Scientist: How does a helical minibinder grip a surface that mixes greasy leucines with charged side chains and exposed backbone? That is the problem at this site on a MerR family transcriptional regulator from Peptococcaceae.

The target sequence is MLCQCPGVWKESGLTVAEVAYEAGIDPALVQKLLELGLINYQGRISNPRISRSEVTKIRQMVRLRRDLGINWSGVSLVLDLLEEIQALREEIKKLQSW

The starting binder is MASDEEIIRRKEKRKEIKEALKPMLKAILAAGGNNSYAEAQQIFEDEEEKLSEWEEEEYEQVKEVFKALVRIVIRELAEES

The predicted pose of the binder on its target:
Amino acid sequence: MLCQCPGVWKESGLTVAEVAYEAGIDPALVQKLLELGLINYQGRISNPRISRSEVTKIRQMVRLRRDLGINWSGVSLVLDLLEEIQALREEIKKLQSW
Amino acid sequence: MASDEEIIRRKEKRKEIKEALKPMLKAILAAGGNNSYAEAQQIFEDEEEKLSEWEEEEYEQVKEVFKALVRIVIRELAEES
Repeated sequence: MLCQCPGVWKESGLTVAEVAYEAGIDPALVQKLLELGLINYQGRISNPRISRSEVTKIRQMVRLRRDLGINWSGVSLVLDLLEEIQALREEIKKLQSW
Repeated sequence: MASDEEIIRRKEKRKEIKEALKPMLKAILAAGGNNSYAEAQQIFEDEEEKLSEWEEEEYEQVKEVFKALVRIVIRELAEES
């Protein structure tokens, strides 16, 4: 129903090459992260479309990997849990401000 | 080269690990205040026994993730004071 946009289906998302360029890493590493299930994509793994928010995530993962020296799966898990920690801390601050 | 189905399976395994870690993280944060590090230590020691029931590779990954998270959280709390 919402697919009736006239003649232009706006594809949100970057290719593997575009993600690699923007994140400053090798396209092979982007592909590896996708295949490990650490980066979300739309479509098929043979031609994935990747949201720009995943570029930010990749930059954060590269930094954490460098700093922590753990494998990519562990880095991704740390990043995900830090986001949950940050969200909970923000909620606590709202409650304490009263 | 992984298939789409294998990638989905990998995402599901990671989600299981994340769900196992969430209670520890929530307990650390719910403690609040100046006690959060000491309570985090106790929660980790209690949950560590449960984690030993996992496959050794999963246990080592979870252990390293937890140590990294505690270090980051403690550093951030120290910087806020």

Colleague: Every structure and binding verdict here comes from calculation, with no measurement behind it. The binder presents its first and third helices to the target. Each mutant is compared with the working design, the best so far.

Scientist: What does I17A/A68G do to the binder?

Colleague: It is a poorer predicted binder, with no reliable placement. Binder Ile17 rested on target Leu77, and binder Ala68 on target Leu68. Both swaps remove nonpolar surface, and glycine may also loosen the helix.

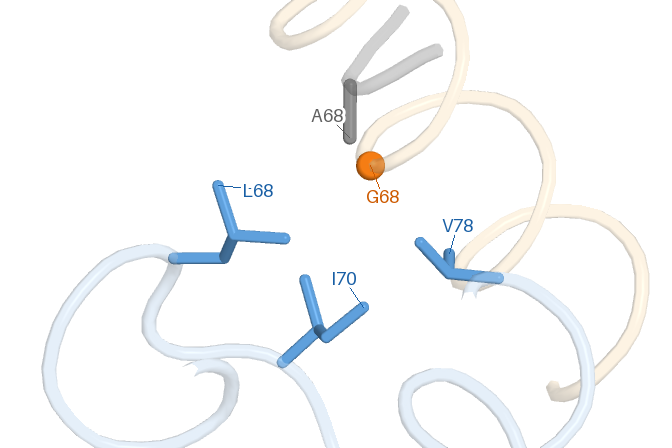
A68G near target Leu68, Ile70 and Val78, with the old side chain gray, the new orange and the target blue. Throughout, dashed lines are the polar contacts of just the one model drawn; some don't hold up in repeat predictions, and the text doesn't count them.

Scientist: And M1L/A2L?

Colleague: The calculation disfavors it and cannot position it confidently. Binder Met1 only grazed target Glu35, while Ala2 lay against it and made a backbone hydrogen bond. Extra bulk at position 2 may disturb that fit.

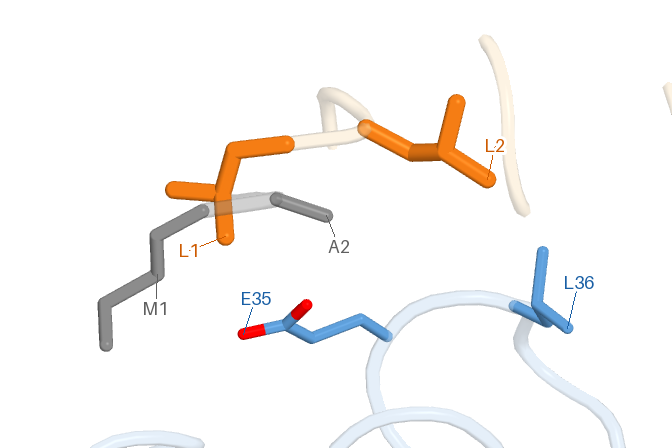
M1L/A2L beside target Glu35 and Leu36.

Scientist: What about K22S/L77D?

Colleague: Predicted binding is about unchanged. Ser22 hydrogen-bonds to target Glu84, replacing lysine's salt bridge. Binder Asp77 pairs with target Arg89, which the leucine only brushed, while binder Glu80 loses that partner. The exchanges may cancel.

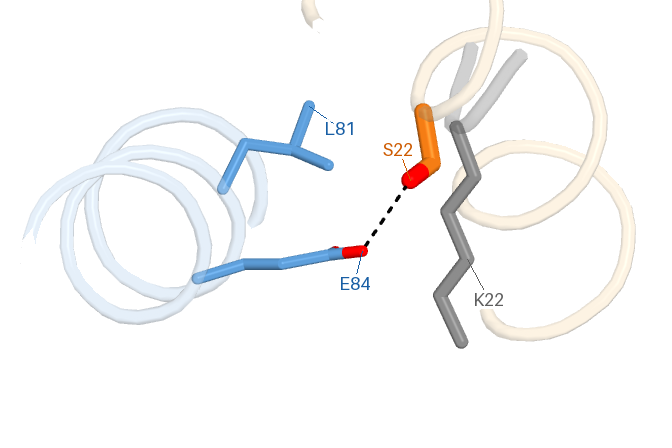
K22S beside target Leu81 and Glu84.

Scientist: How does L21F/V73F fare?

Colleague: The modelled interface holds level. Phe21 covers target Leu81 as leucine did, while Phe73 largely gives up valine's contact with target Ile85. Larger rings bring no net gain.

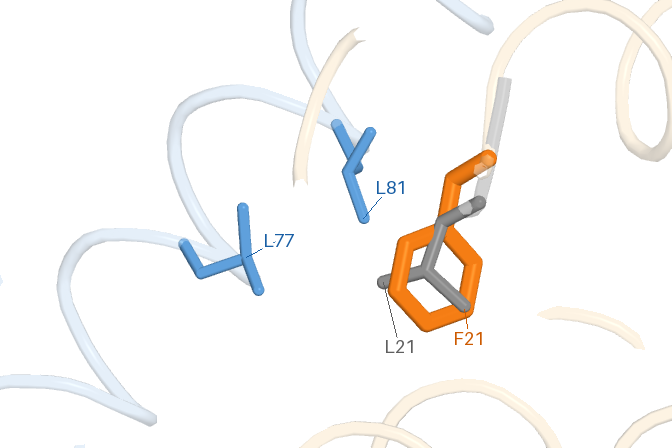
L21F near target Leu77 and Leu81.

Scientist: And R10K/E80S?

Colleague: The prediction hardly moves. Lys10 keeps arginine's hydrogen bond to the backbone of target Glu35 and its contact with Leu36. Ser80 drops the salt bridge to target Arg89, which therefore looks dispensable.

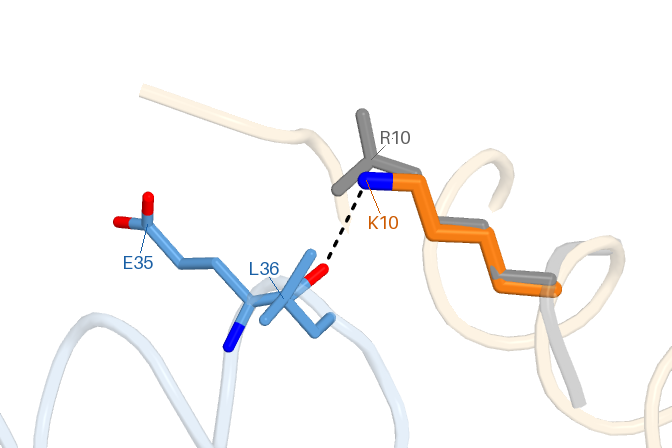
R10K beside target Glu35 and Leu36.

Scientist: What happens with R14N/V73A?

Colleague: It is predicted to bind about equally well. Asn14 gives up arginine's bonds to target Ser76 and Asp80 and only skims Leu77, while Ala73 leaves target Ile85. Removing a positive charge near target Lys57 may compensate.

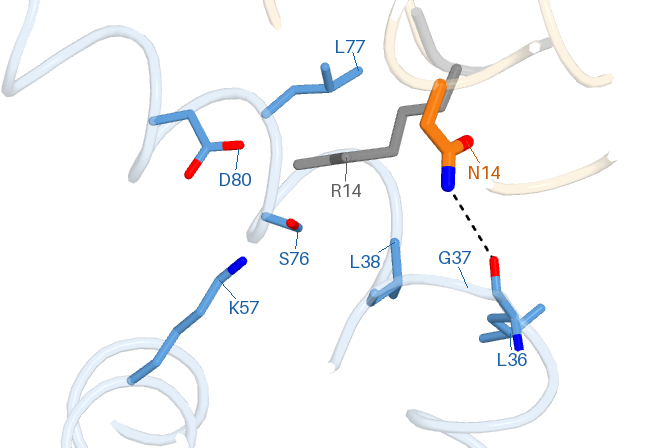
R14N among target Lys57, Ser76, Leu77 and Asp80.

Scientist: And K18Y/E76M?

Colleague: The calculation has no real preference. Tyr18 keeps lysine's contact with target Leu81 and adds Asp80. Met76 trades a salt bridge with target Arg89 for packing against it and Ile85. Binder Lys22 loses its pairing with target Glu84, perhaps offsetting the added contact.

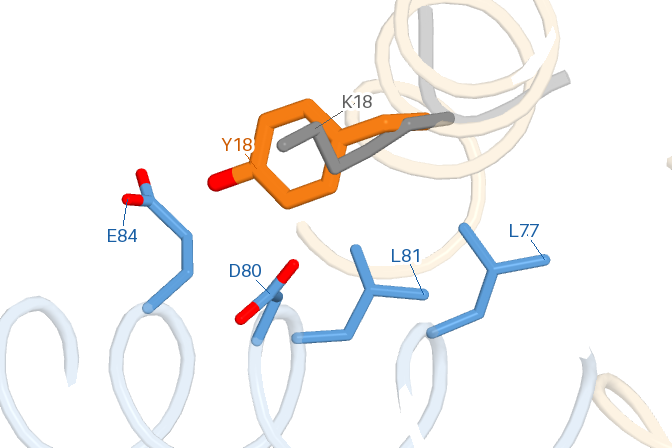
K18Y near target Asp80, Leu81 and Glu84.

Scientist: What does D4N/E76K give?

Colleague: The modelled interface deteriorates. Asn4 retains aspartate's hydrogen bonds to target Tyr41 and the Ile45 backbone, but stops packing against Arg44 and Ile45. Lys76 loses the bridge to target Arg89. Both swaps remove negative charge near a target arginine, so either could be responsible.

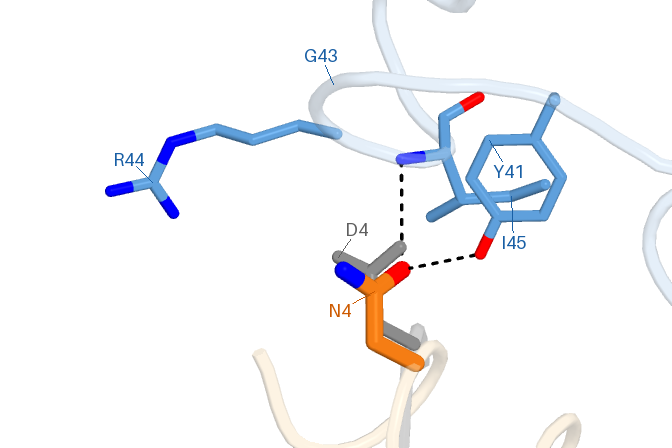
D4N beside target Tyr41, Arg44 and Ile45.

Scientist: How about I7R/I17A?

Colleague: It is predicted to bind worse, with an uncertain position. Binder Ile7 nestled among target Glu35, Tyr41 and Ile45, a partly greasy niche that may not suit arginine. Ala17 also offers target Leu77 less surface.

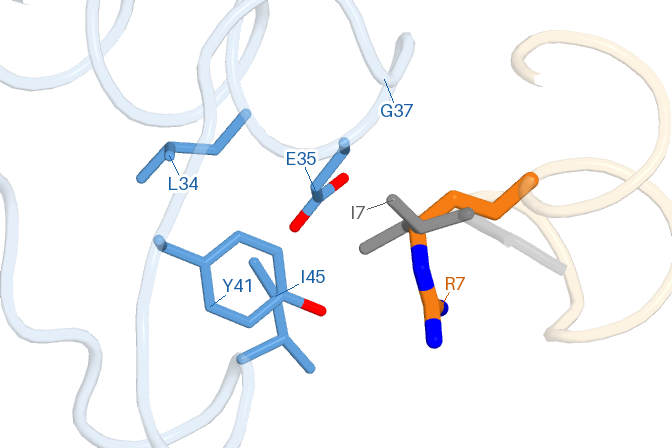
I7R, overlaid on the earlier pose, near target Glu35, Tyr41 and Ile45.

Scientist: And D4K/V65A?

Colleague: This one is disfavored by the calculation and has no dependable binding mode. Lys4 reverses the charge beside target Arg44. Ala65 shortens a valine that touched target Gly74, Leu77 and Val78. Either could hurt.

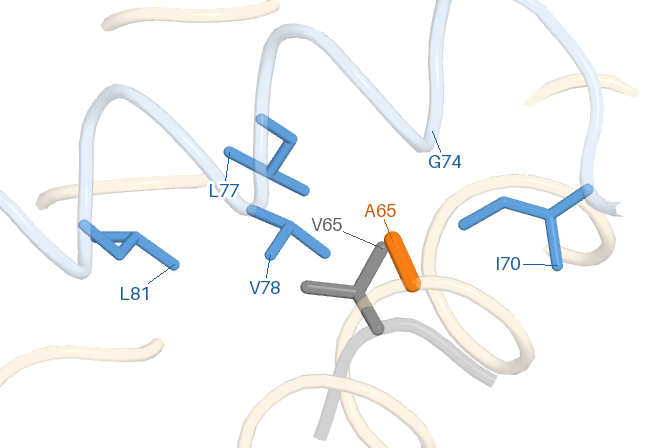
V65A near target Gly74, Leu77 and Val78.

Scientist: What about D4L/I7D?

Colleague: It is a poorer predicted binder, again without a trustworthy placement. Leucine's side chain cannot make Asp4's hydrogen bonds, and Asp7 replaces a greasy group with an acid beside target Glu35. Both positions seem chemically mismatched.

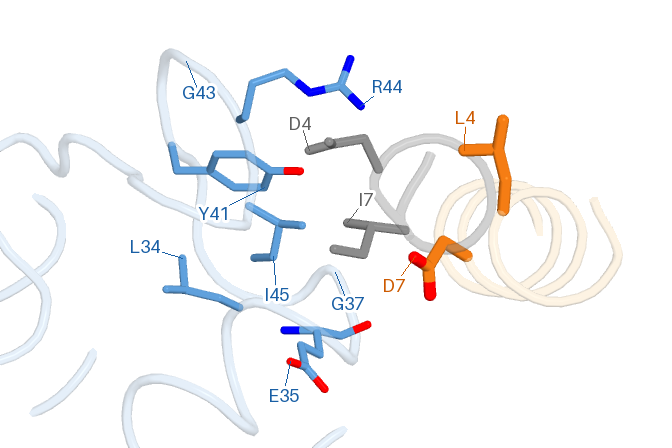
D4L/I7D, overlaid on the earlier pose, near target Glu35, Tyr41, Arg44 and Ile45.

Scientist: And I7F/I72L?

Colleague: The modelled interface deteriorates sharply, leaving the docking unresolved. A ring may be too bulky for Ile7's niche by target Tyr41, and Leu72 changes the branching against target Leu82. Shape may matter as much as greasiness.

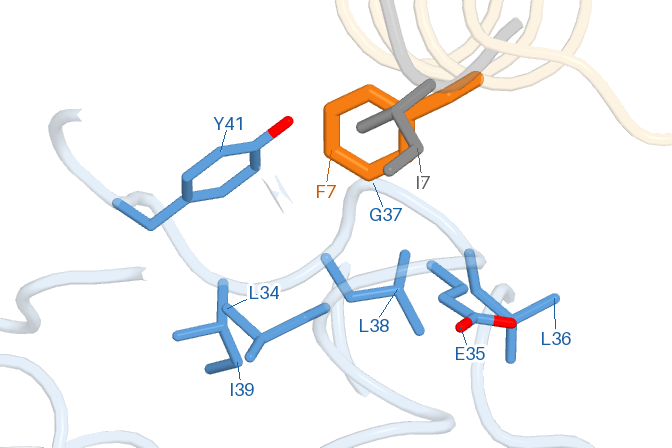
I7F, overlaid on the earlier pose, near target Leu34, Glu35 and Tyr41.

Scientist: How does R10L/R14N do?

Colleague: It is predicted to bind far worse, with no convincing arrangement. The binder loses the arginines that bonded to the target's Glu35 backbone, Ser76 and Asp80. Asn14 was tolerated earlier, so suspicion falls on Leu10 or the combination.

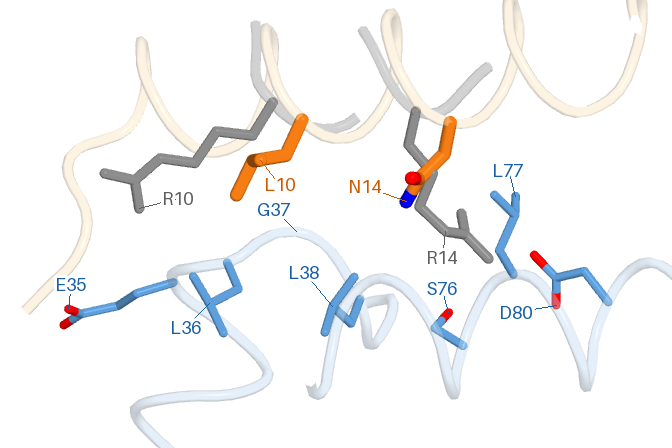
R10L/R14N, overlaid on the earlier pose, near target Glu35, Leu36, Ser76 and Asp80.

Scientist: And R10V/I17M?

Colleague: The calculation favors it, and it becomes the working design. Val10 keeps contact with target Leu36 but loses the Glu35 backbone bond, so that bond is not essential. Met17, like isoleucine, lies on target Leu77. Its flexibility might give a closer fit, but the contacts don't explain the gain.

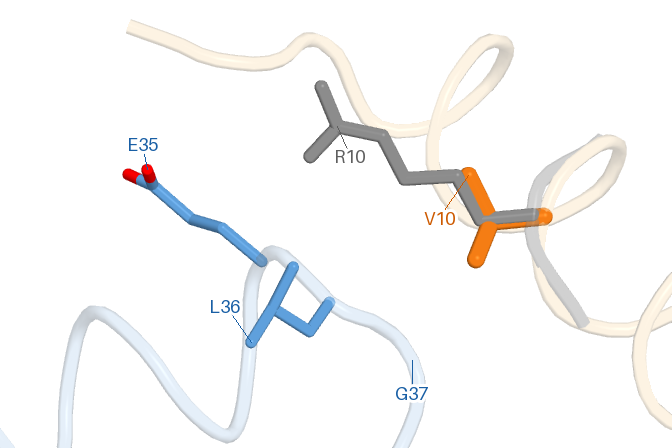
R10V beside target Glu35, Leu36 and Gly37.

Scientist: What does D4L/E58N do on that background?

Colleague: It is a much poorer predicted binder and cannot be placed reliably. Binder Glu58 had no stable target contact, whereas Asp4 bonded to target Tyr41, Arg44 and the Ile45 backbone. Losing the aspartate is the likelier cause.

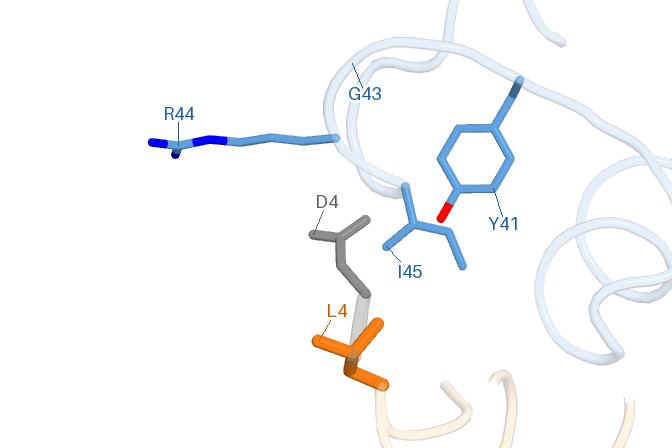
D4L near target Tyr41, Arg44 and Ile45.

Scientist: And V10Q/R14K?

Colleague: The modelled interface improves, and both swaps enter the working design. Gln10 still touches target Leu36. Lys14 preserves arginine's links to target Ser76, Leu77 and Asp80, leaves Leu38, and sits more snugly on Ser76, though near positive Lys57. These small shifts don't clearly account for the improvement.

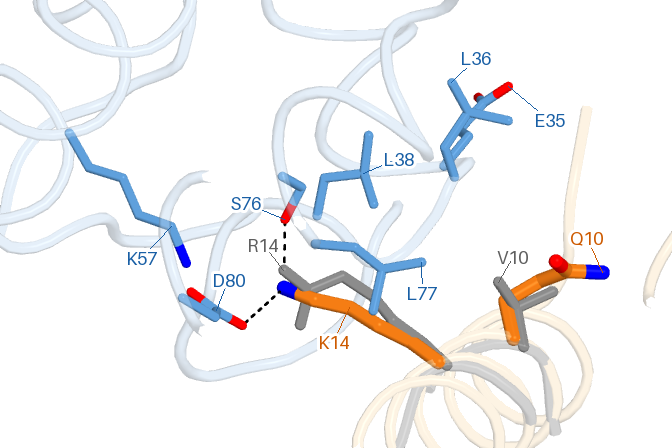
V10Q/R14K among target Leu36, Lys57, Ser76, Leu77 and Asp80.

Scientist: How about K22R/A30R?

Colleague: Predicted binding stays about level, so neither swap is kept. Arg22 pairs with target Glu84 as lysine did, and Arg30, like alanine, finds no steady partner. A new bridge from binder Lys18 to target Asp80 brings no evident benefit.

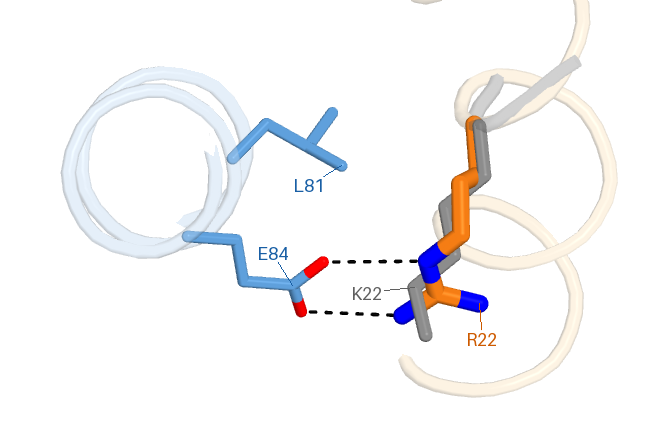
K22R beside target Leu81 and Glu84.

Scientist: And D4Y/K14R?

Colleague: It is strongly disfavored by the calculation. Arg14 keeps lysine's partners, but Tyr4 loses aspartate's hold on target Tyr41, Arg44 and Ile45, and binder Ile7 leaves its niche too. Tyrosine probably dislodges this end of the helix.

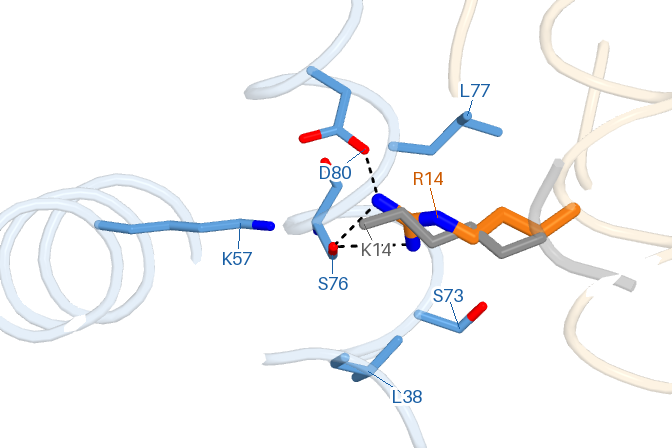
K14R among target Lys57, Ser76, Leu77 and Asp80.

Scientist: What about Q10R/K22R?

Colleague: It is a better predicted binder and becomes the working design. Arg10 restores the hydrogen bond to the target's Glu35 backbone while still touching Leu36, and Arg22 keeps the Glu84 bridge. Binder Leu29 gains target Leu88 and Ile92, while Gln61 leaves target Ser73. Neither swap can be credited alone.

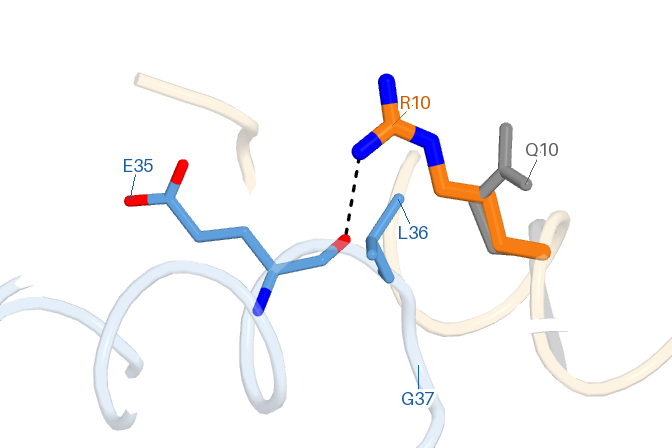
Q10R beside target Glu35, Leu36 and Gly37.

Scientist: Which design is best overall?

Colleague: That one, which carries R14K/I17M/K22R relative to the start. It is predicted to bind far better, with a confidently modelled interface.

Its sequence is MASDEEIIRRKEKKKEMKEALRPMLKAILAAGGNNSYAEAQQIFEDEEEKLSEWEEEEYEQVKEVFKALVRIVIRELAEES

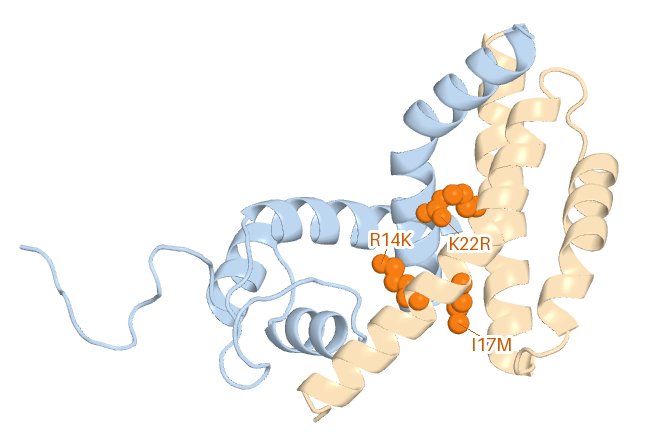
The final complex, with the target pale blue, the binder pale orange and side chains that differ from the start as orange spheres.

Scientist: So what does this target want from a binder?

Colleague: The predictions favor a short acid at binder position 4, hydrogen-bonding to the target's Tyr41–Ile45 loop, with isoleucine at 7 alongside. Every mutant altering either fared worse, although always with a second swap.

They also favor nonpolar cover for the target's leucine-rich helix: binder Met17 and Val65 on Leu77, Leu21 and Leu25 on Leu81, Leu69 and Ile72 on Leu82, and Leu29 on Leu88 and Ile92. Around that strip, the best model uses long basic side chains, with binder Arg10 reaching the target's Glu35 backbone, Lys14 reaching Ser76 and Asp80, and Arg22 reaching Glu84. These positions accept some alternatives, and salt bridges to target Arg89 appear optional.

The calculations argue against losing the acid at 4, putting charge or a ring at 7, enlarging the residue at 2, pairing Leu10 with Asn14, or trimming side chains at 17, 65 and 68.